The target is a DUF6838 family protein from Gammaproteobacteria.

Target sequence: MNHSQRVTADYPEQKIIQAIVDRLSATETNVLLGYSATGLADDLTLPAFLIQLESVQEQERQGHRVKALMSLNISAVTKTTKDTTFDLIMLVNSLRQQLDTGERLCTEARKMSFSETQFDIAPNHGHLSFADIQLTIDVIL

Starting binder sequence: SNADEVENEALSVRLLMGLRNISRAGKKAGLTKDEIKELMEAQRPYLAQFVSEEQLDAILDYAKAILEAN

Backbone model:
Amino acid sequence: MNHSQRVTADYPEQKIIQAIVDRLSATETNVLLGYSATGLADDLTLPAFLIQLESVQEQERQGHRVKALMSLNISAVTKTTKDTTFDLIMLVNSLRQQLDTGERLCTEARKMSFSETQFDIAPNHGHLSFADIQLTIDVIL
Amino acid sequence: SNADEVENEALSVRLLMGLRNISRAGKKAGLTKDEIKELMEAQRPYLAQFVSEEQLDAILDYAKAILEAN
Repeated sequence: MNHSQRVTADYPEQKIIQAIVDRLSATETNVLLGYSATGLADDLTLPAFLIQLESVQEQERQGHRVKALMSLNISAVTKTTKDTTFDLIMLVNSLRQQLDTGERLCTEARKMSFSETQFDIAPNHGHLSFADIQLTIDVIL
Repeated sequence: SNADEVENEALSVRLLMGLRNISRAGKKAGLTKDEIKELMEAQRPYLAQFVSEEQLDAILDYAKAILEAN
């Protein structure tokens, strides 16, 4: 990850994603943002969390205030071994401990919900296995 | 490994994640594994721009193997 690429987070969506990156980066697990050229090209140190913004959906508008739902997928990725299931469970719980603290990610963030975690275990050792963590966040835009 | 091997590995992970995105969306929509595999195969013309046919076959086989095993 290029450490010099920290962006000024002016919009709620940017603040939320930056807060997630910051909290997960406090662990020893590598953190990559999205599929952008800057997110995938340079450093694939495993295990890693891959953060993907999937959607921002307007729910309600009250004048200039907009309530929206942000949907994210965060994938924990590791090299497949005989211990992979336990390793992925540990990564998922580490992520939850860092994000689900009872404190808001930022002023504009409201309810955060973890809805589903799906596990994809590769059949061959040495390949990549994934835990996909679905996260939604109520946001005031 | 040399720079070319590192770049190819990173690109393969990017393409694999794209195919896994199709799998996640398909599962949410209630598609069967066979239907999801068909959607993955439909990406072949697009993906062929980035990798050789041999690499593309391997990436698609890998994504399908993960789907089938899970």

All structures and binding effects described here are predicted by computer, not measured in a laboratory.

## Candidate 1

With the starting binder as the reference, what does p.Arg20Met in helix 1 do?

Result: It is predicted to weaken binding. The binder's Arg20 forms salt bridges with target Asp120 and Asp132 and rests against Phe130. Methionine is long but uncharged, so it probably suits this acidic patch poorly. The candidate cannot be placed reliably on the target, leaving its contacts unknown.

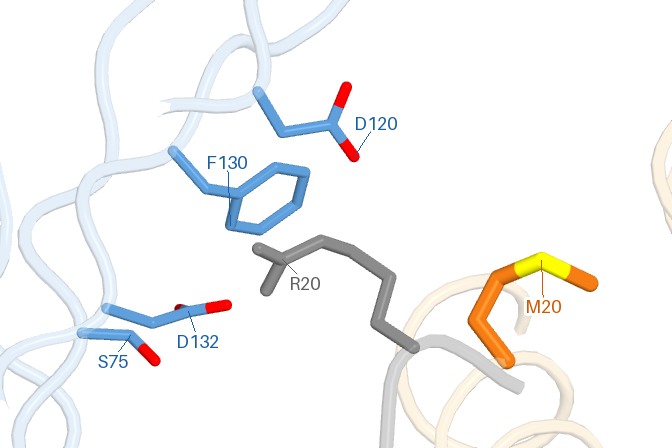
The p.Arg20Met site, with the old side chain in gray, the new one in orange, and target Asp120, Phe130 and Asp132 in blue. The close-ups each come from a single predicted structure, whose polar contacts are dashed; the text goes by what most predictions agree on, which may be fewer bonds.

## Candidate 2

How does the binder respond to p.Ala65Met in helix 3?

Result: The replacement is predicted to be harmless. Alanine only grazes target Pro123, whereas methionine lies against both Pro123 and His127. The added contact brings no evident advantage, and the reference keeps Ala65.

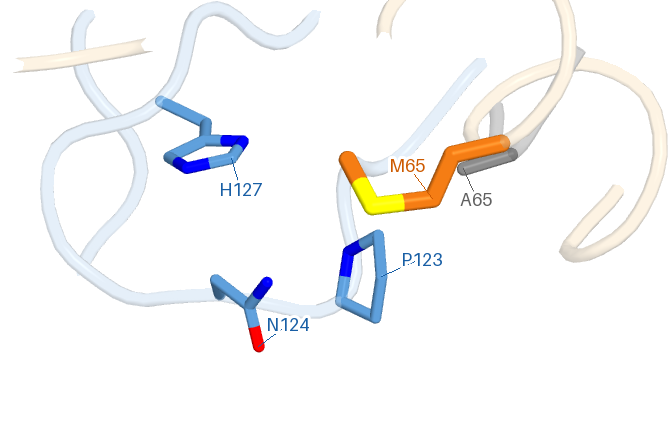
The p.Ala65Met site beside target Pro123, Asn124 and His127.

## Candidate 3

Does a larger side chain in helix 1, p.Ala10Leu, make a difference?

Result: Predicted binding is about the same. Alanine has a marginal contact with target Ala41, while leucine reaches Leu44 in the same loop. Pairing leucines is chemically reasonable but seems to add little here, so the reference stands.

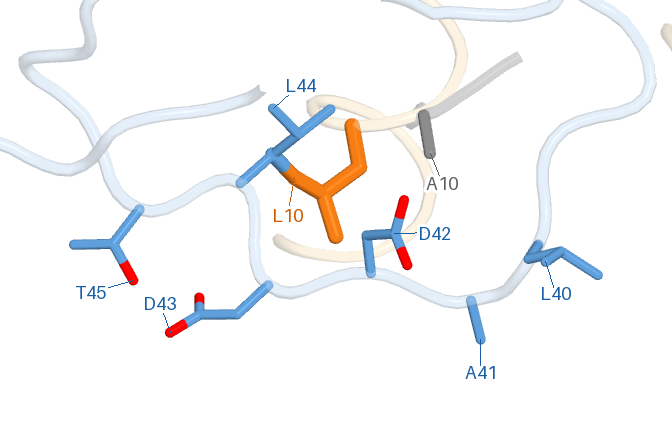
The p.Ala10Leu site along the target loop from Leu40 to Thr45.

## Candidate 4

What happens with p.Arg20Leu?

Result: This candidate is expected to be a weaker binder, and its placement on the target is uncertain. Leucine cannot reproduce arginine's salt bridges to target Asp120 and Asp132. Together with the methionine result, this suggests that a hydrophobic side chain near target Phe130 is no substitute for positive charge. Arg20 stays in the binder.

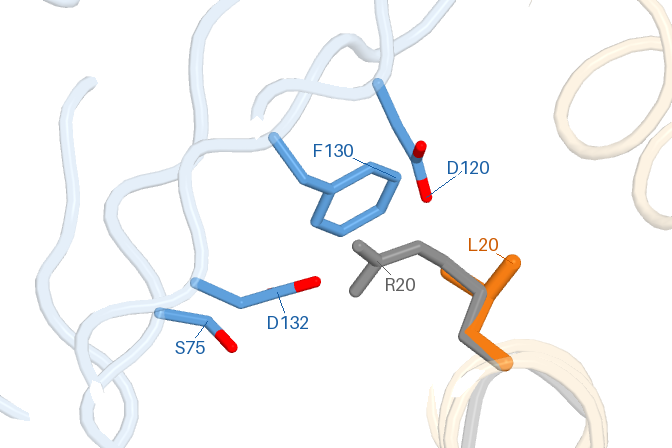
The p.Arg20Leu variant laid onto the reference pose, near target Asp120, Phe130 and Asp132.

## Candidate 5

What follows from removing a methyl group with p.Ala10Gly?

Result: The replacement is predicted to be neutral and is not kept. A faint contact with target Ala41 gives way to an equally faint one with Asp42, and binder Arg24 loses its salt bridge to target Asp132. Since glycine, alanine and leucine fare alike, the side chain at position 10 appears to matter little in this reference.

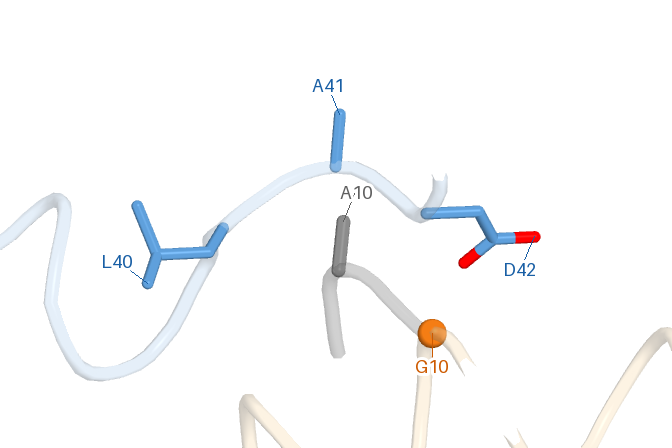
The p.Ala10Gly site with target Leu40, Ala41 and Asp42.

## Candidate 6

How does p.Ala69Leu, at the end of helix 3, fare?

Result: It is expected to leave binding essentially unchanged. Alanine just brushes target Ile121, and leucine settles against Pro123. As at binder position 65, more hydrophobic contact with this proline offers no clear benefit, and the starting binder remains the reference.

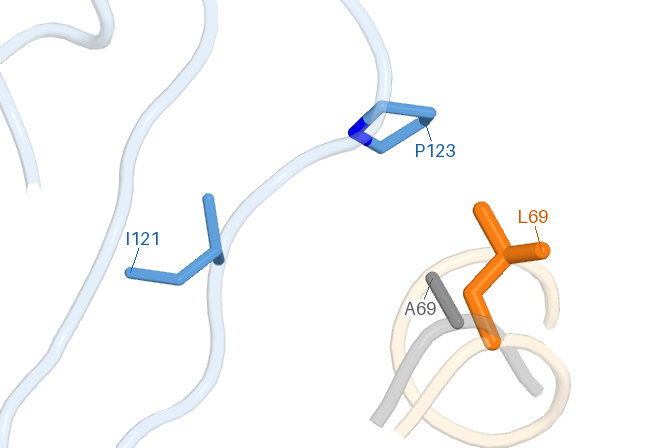
The p.Ala69Leu site next to target Ile121 and Pro123.

## Candidate 7

What do p.Asn21Lys in helix 1 and p.Tyr62Asn in helix 3 do together?

Result: The pair is predicted to strengthen binding greatly, and this candidate becomes the reference. Binder Asn21 hydrogen-bonds to target Gln52, which lysine scarcely reaches. At position 62, asparagine retains tyrosine's contact with target His127 and its hydrogen bond to the Leu128 backbone.

Elsewhere, binder Glu9 meets target Leu46. Binder Arg24 gains contact with target Gln118 and trades a salt bridge with Glu54 for one with Asp120. A smaller residue making the same contacts at position 62 may let the binder seat better, but neither replacement is tested alone, so neither can take the credit.

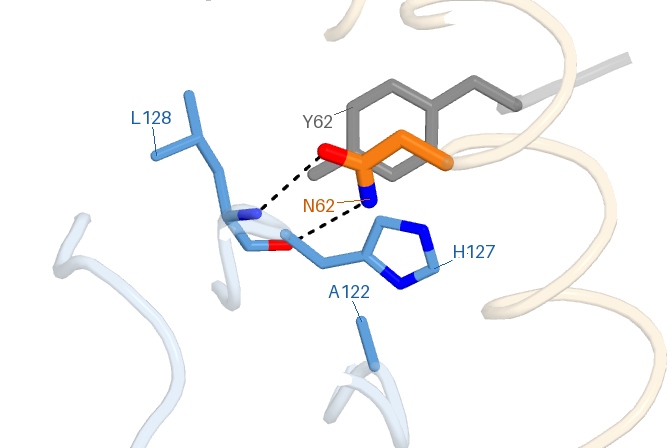
The p.Tyr62Asn site with target Ala122, His127 and Leu128.

## Candidate 8

What is the effect of combining p.Met17Leu with p.Asn62Ser?

Result: The combination is predicted to be very harmful and is dropped. In helix 1, Met17 fits against target Tyr35, Leu50, Ser75 and Phe130, whereas the branched leucine only skims Tyr35, Gln52 and Ser75. Serine at position 62 loses the hydrogen bond to the target's Leu128 backbone and hardly meets His127, to which binder Asp61 also loses its hydrogen bond. Both new side chains may be too short, though their effects cannot be separated.

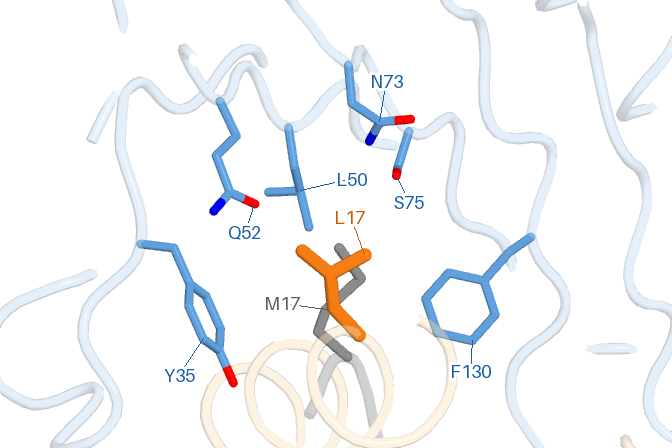
The p.Met17Leu site among target Tyr35, Leu50, Ser75 and Phe130.

## Candidate 9

What does a positive charge in helix 3, p.Ile66Arg, do?

Result: It is predicted to weaken binding sharply, so Ile66 stays. Isoleucine sits against target Asp120, Ala122 and Phe130. Arginine still contacts Ala122 and Phe130, forms a salt bridge with Asp120 and hydrogen-bonds to the Leu128 backbone. However, binder Arg24 loses target Gln118 and Asp120, and binder Asp61 loses its bond to target His127. The new arginine may compete for an aspartate that already has partners.

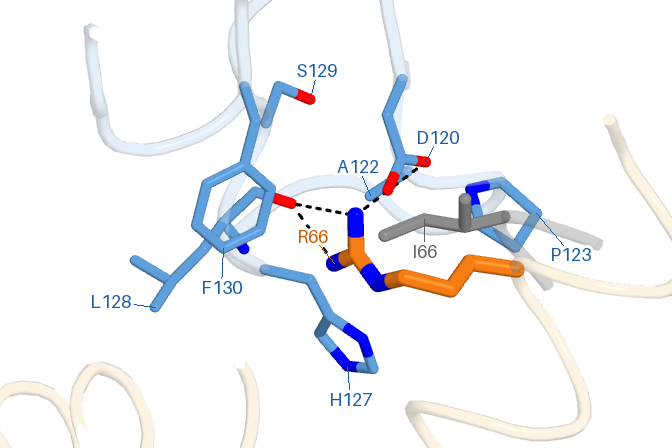
The p.Ile66Arg site facing target Asp120, Ala122, Leu128 and Phe130.

## Candidate 10

Does p.Asn70Gln, at the binder's C terminus, change anything?

Result: It is predicted to be helpful and joins the reference. Asparagine hydrogen-bonds to the backbone of target Ile121, while glutamine, one methylene longer, bonds to Asp120 instead. Binder Val13 also comes against target Leu50. The benefit could reflect either the new bond or a small adjustment in how the binder sits.

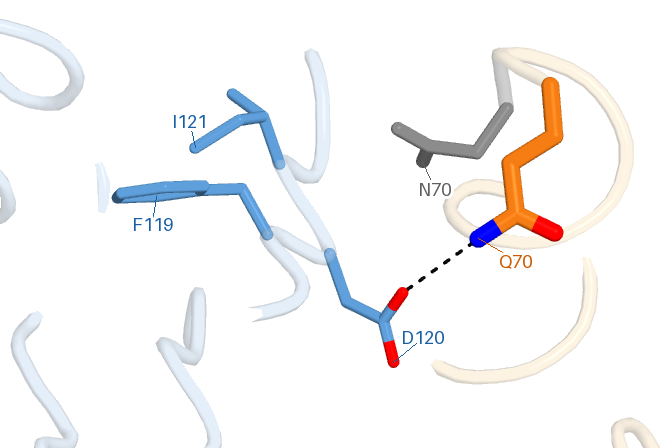
The p.Asn70Gln site near target Phe119, Asp120 and Ile121.

## Candidate 11

How does p.Asn62His compare with the reference?

Result: This candidate is expected to be a weaker binder and is set aside. Histidine preserves the contact with target His127 and the bond to the Leu128 backbone, and it also leans on Leu128. Yet binder Asp61 loses its bond to target His127, and binder Val13 leaves target Leu50. The bulkier ring may disturb the surrounding fit.

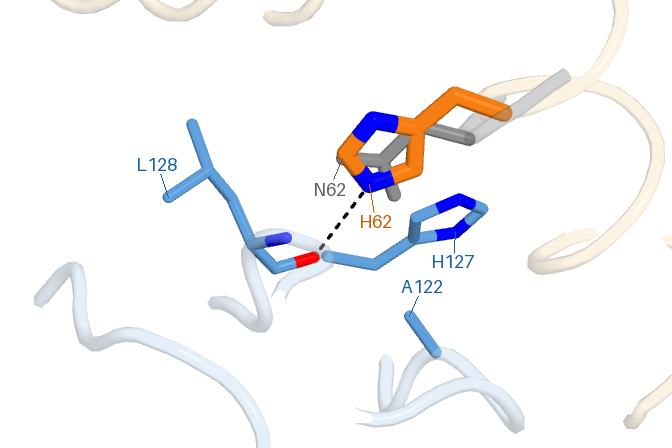
The p.Asn62His site beside target Ala122, His127 and Leu128.

## Candidate 12

What happens when helix 1 carries both p.Arg20Met and p.Arg24Leu?

Result: The pair is predicted to weaken binding severely and is not kept. Each arginine forms salt bridges with target Asp120 and Asp132, and Arg24 also hydrogen-bonds to target Gln118. Methionine merely rests on Asp120, and leucine makes only glancing contact with Gln118. Farther away, binder Glu9 loses target Leu46 and Lys79. Leaving the acidic patch without these positive partners is the likely cause.

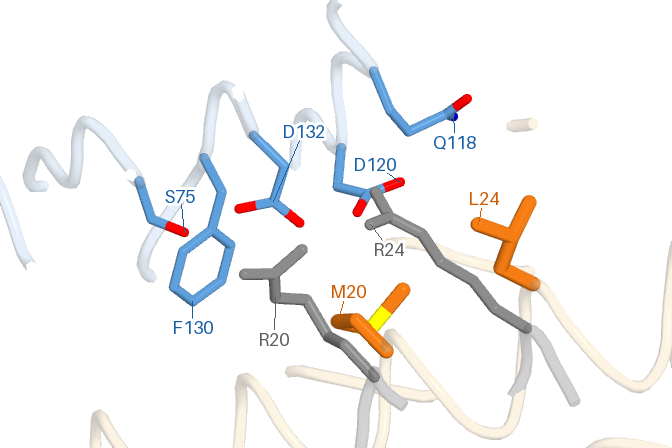
The p.Arg20Met and p.Arg24Leu sites opposite target Gln118, Asp120, Phe130 and Asp132.

## Candidate 13

What does p.Arg24Pro do on its own?

Result: It is predicted to be harmful, and the reference keeps Arg24. The hydrogen bond to target Gln118 and the salt bridges to Asp120 and Asp132 disappear, and proline makes no lasting contact in return. Proline also lacks the backbone amide hydrogen used in a helix, so strain in helix 1 may add to the cost of losing the charge.

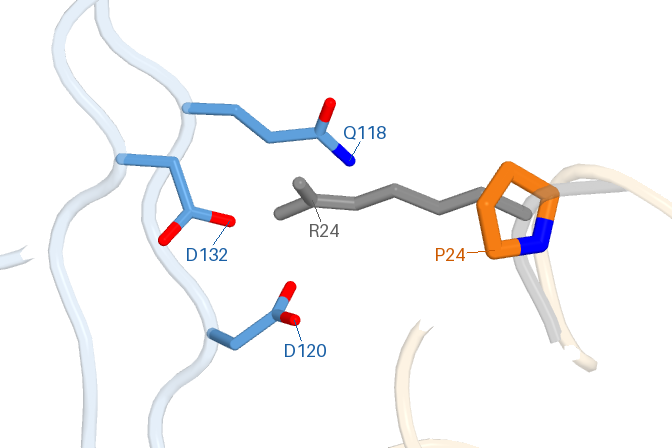
The p.Arg24Pro site with target Gln118, Asp120 and Asp132.

## Candidate 14

What comes of p.Glu9Ser, in the loop before helix 1?

Result: This candidate is expected to be a stronger binder and becomes the reference. Glutamate lies against target Leu46 and forms a salt bridge with Lys79, while serine only brushes Leu40, Ala41, Asp42 and Leu44.

The gains appear nearby. Binder Glu5 meets target Gly126, and binder Val6 makes a backbone-to-backbone hydrogen bond with that glycine and rests on target Leu128. Meanwhile, binder Ala10 and Val13 lose target Leu44, and binder Met17 loses target Tyr35. The small serine may allow the N-terminal segment to lie in a more favorable position, outweighing these losses.

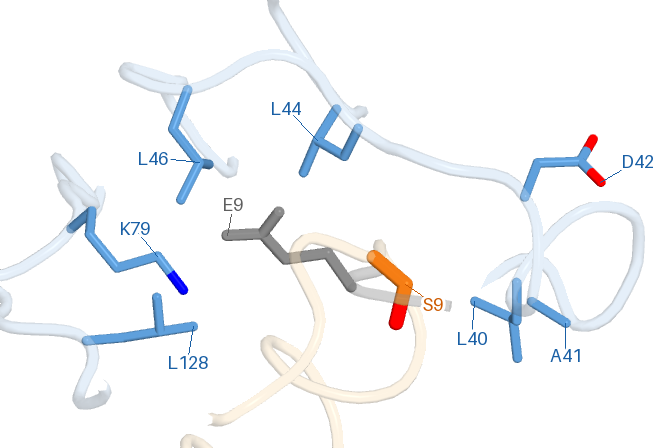
The p.Glu9Ser site amid target Leu40, Asp42, Leu44, Leu46 and Lys79.

## Candidate 15

Does p.Asp4Ser, in the N-terminal loop, affect binding?

Result: It is predicted to be harmless, and the reference is unchanged. Aspartate sits at the fringe of target Gly126 and His127, and serine has no consistent partner. Binder Met17 regains target Tyr35 without evident benefit. Position 4 seems too peripheral for its charge to matter much.

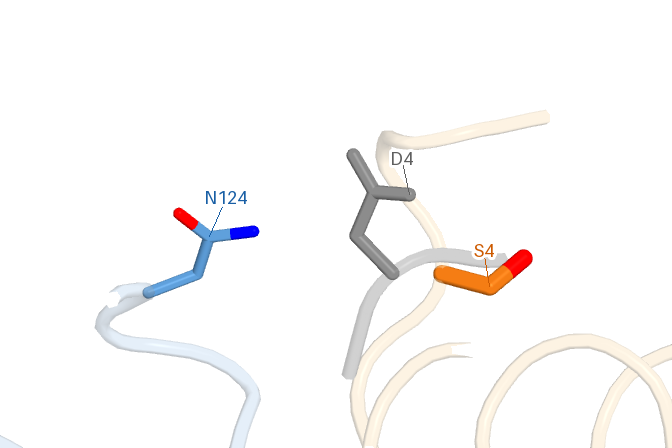
The p.Asp4Ser site with target Asn124.

## Candidate 16

What does shortening the C-terminal side chain with p.Gln70Ser do?

Result: Binding is predicted to stay about level, and Gln70 remains. Serine gives up the hydrogen bond to target Asp120 and finds no stable alternative. That bond therefore looks dispensable in this reference, and the contacts do not fully explain glutamine's earlier advantage over asparagine.

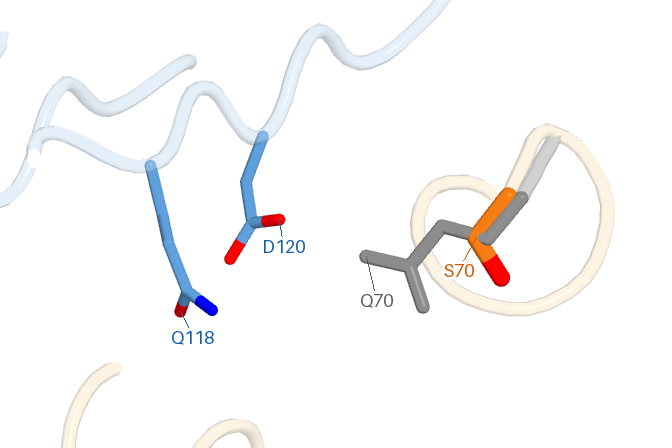
The p.Gln70Ser site near target Gln118 and Asp120.

## Candidate 17

How do p.Glu5Leu in the N-terminal loop and p.Arg14Met in helix 1 fare together?

Result: Their combined effect is predicted to be neutral, and neither is carried forward. Leucine contacts target Gly126 as glutamate does. Methionine keeps arginine's contact with target Tyr35 and adds Leu40. Binder Met17 also regains target Tyr35, while binder Asn8 loses a hydrogen bond to target Lys79. Charge seems unnecessary at the replaced positions, although opposing effects could be cancelling.

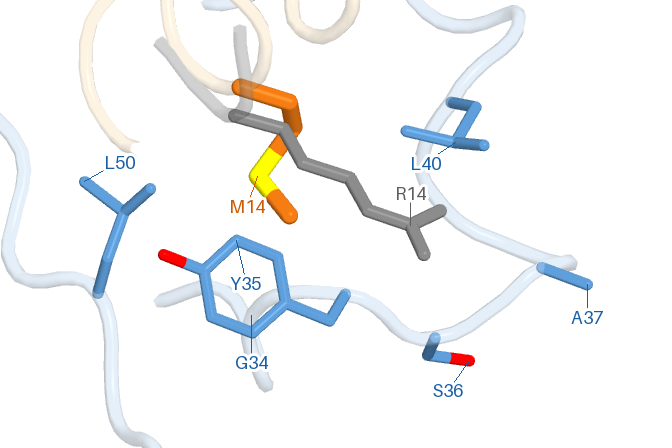
The p.Arg14Met site beside target Tyr35, Leu40 and Leu50.

## Candidate 18

What does p.Ile66Arg do now that the reference carries Ser9 and Gln70?

Result: It is again predicted to be very harmful and is not adopted. Arginine keeps isoleucine's contacts with target Ala122 and Phe130, adding a salt bridge to Asp120 and a bond to the Leu128 backbone. This time the binder shifts: its Ala10 and Val13 gain contacts, but its Glu5 and Val6 lose their hold around target Gly126 and Leu128. In both backgrounds, accommodating arginine seems to cost more elsewhere than it provides locally.

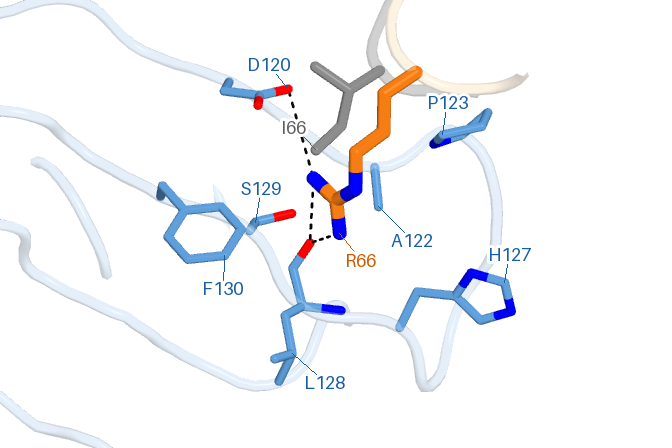
The p.Ile66Arg site among target Asp120, Ala122, Leu128 and Phe130.

## Candidate 19

What is the effect of p.Asn62Gly?

Result: This candidate is expected to be a much weaker binder, so Asn62 stays. Glycine loses the hydrogen bond to the target's Leu128 backbone and nearly all contact with His127. Binder Ile66 also parts from target Phe130, and binder Ala10 loses its backbone bond to target Leu40. Removing the side chain probably removes an anchor, and glycine's flexibility may loosen helix 3 as well.

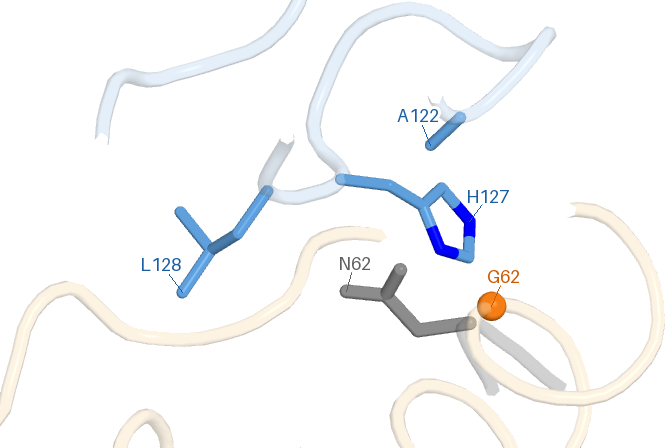
The p.Asn62Gly site with target Ala122, His127 and Leu128.

## What does this target want from a binder?

Candidate 14 ranks best overall. It carries p.Glu9Ser, p.Asn21Lys, p.Tyr62Asn and p.Asn70Gln, has a confidently modelled interface, and is expected to be a much stronger binder than the start.

Its sequence: SNADEVENSALSVRLLMGLRKISRAGKKAGLTKDEIKELMEAQRPYLAQFVSEEQLDAILDNAKAILEAQ

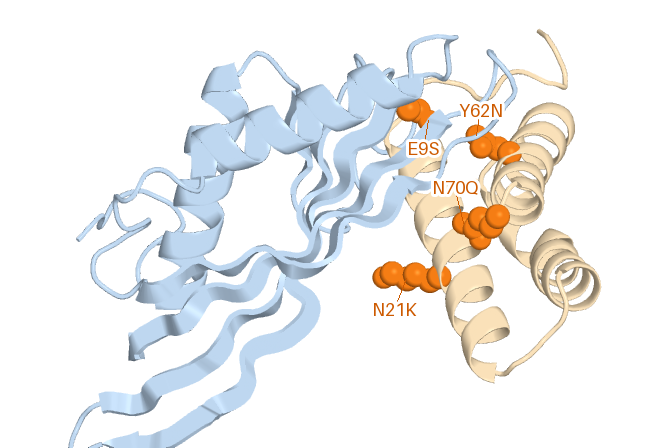
The whole final complex, with the target in pale blue, the binder in pale orange and the side chains that differ from the start as orange spheres.

In helix 1, the predictions favor arginines at binder positions 20 and 24, facing target Asp120 and Asp132. They also favor a long, flexible methionine at position 17 against target Leu50, Ser75 and Phe130, though that evidence comes from a paired replacement.

In helix 3, they favor hydrophobic isoleucine at position 66, against target Ala122 and Phe130, and a compact polar side chain at position 62 that can reach the target's Leu128 backbone. Asparagine outperforms histidine and glycine there, while its advantage over tyrosine is seen only together with binder Lys21.

Before helix 1, the predictions favor a small serine at position 9, with the neighboring binder backbone hydrogen-bonding to target Leu40, Leu44 and Gly126. At position 70, glutamine is preferred to asparagine, but serine does about as well as glutamine. Binder positions 4, 10, 65 and 69, and positions 5 and 14 as a pair, tolerate the replacements tried without gaining from them.

The predictions argue against removing the charge at position 20, putting proline at 24, stripping the side chain from 62 or placing arginine at 66. They favor preserving the fit of the whole interface over adding contacts at a single position.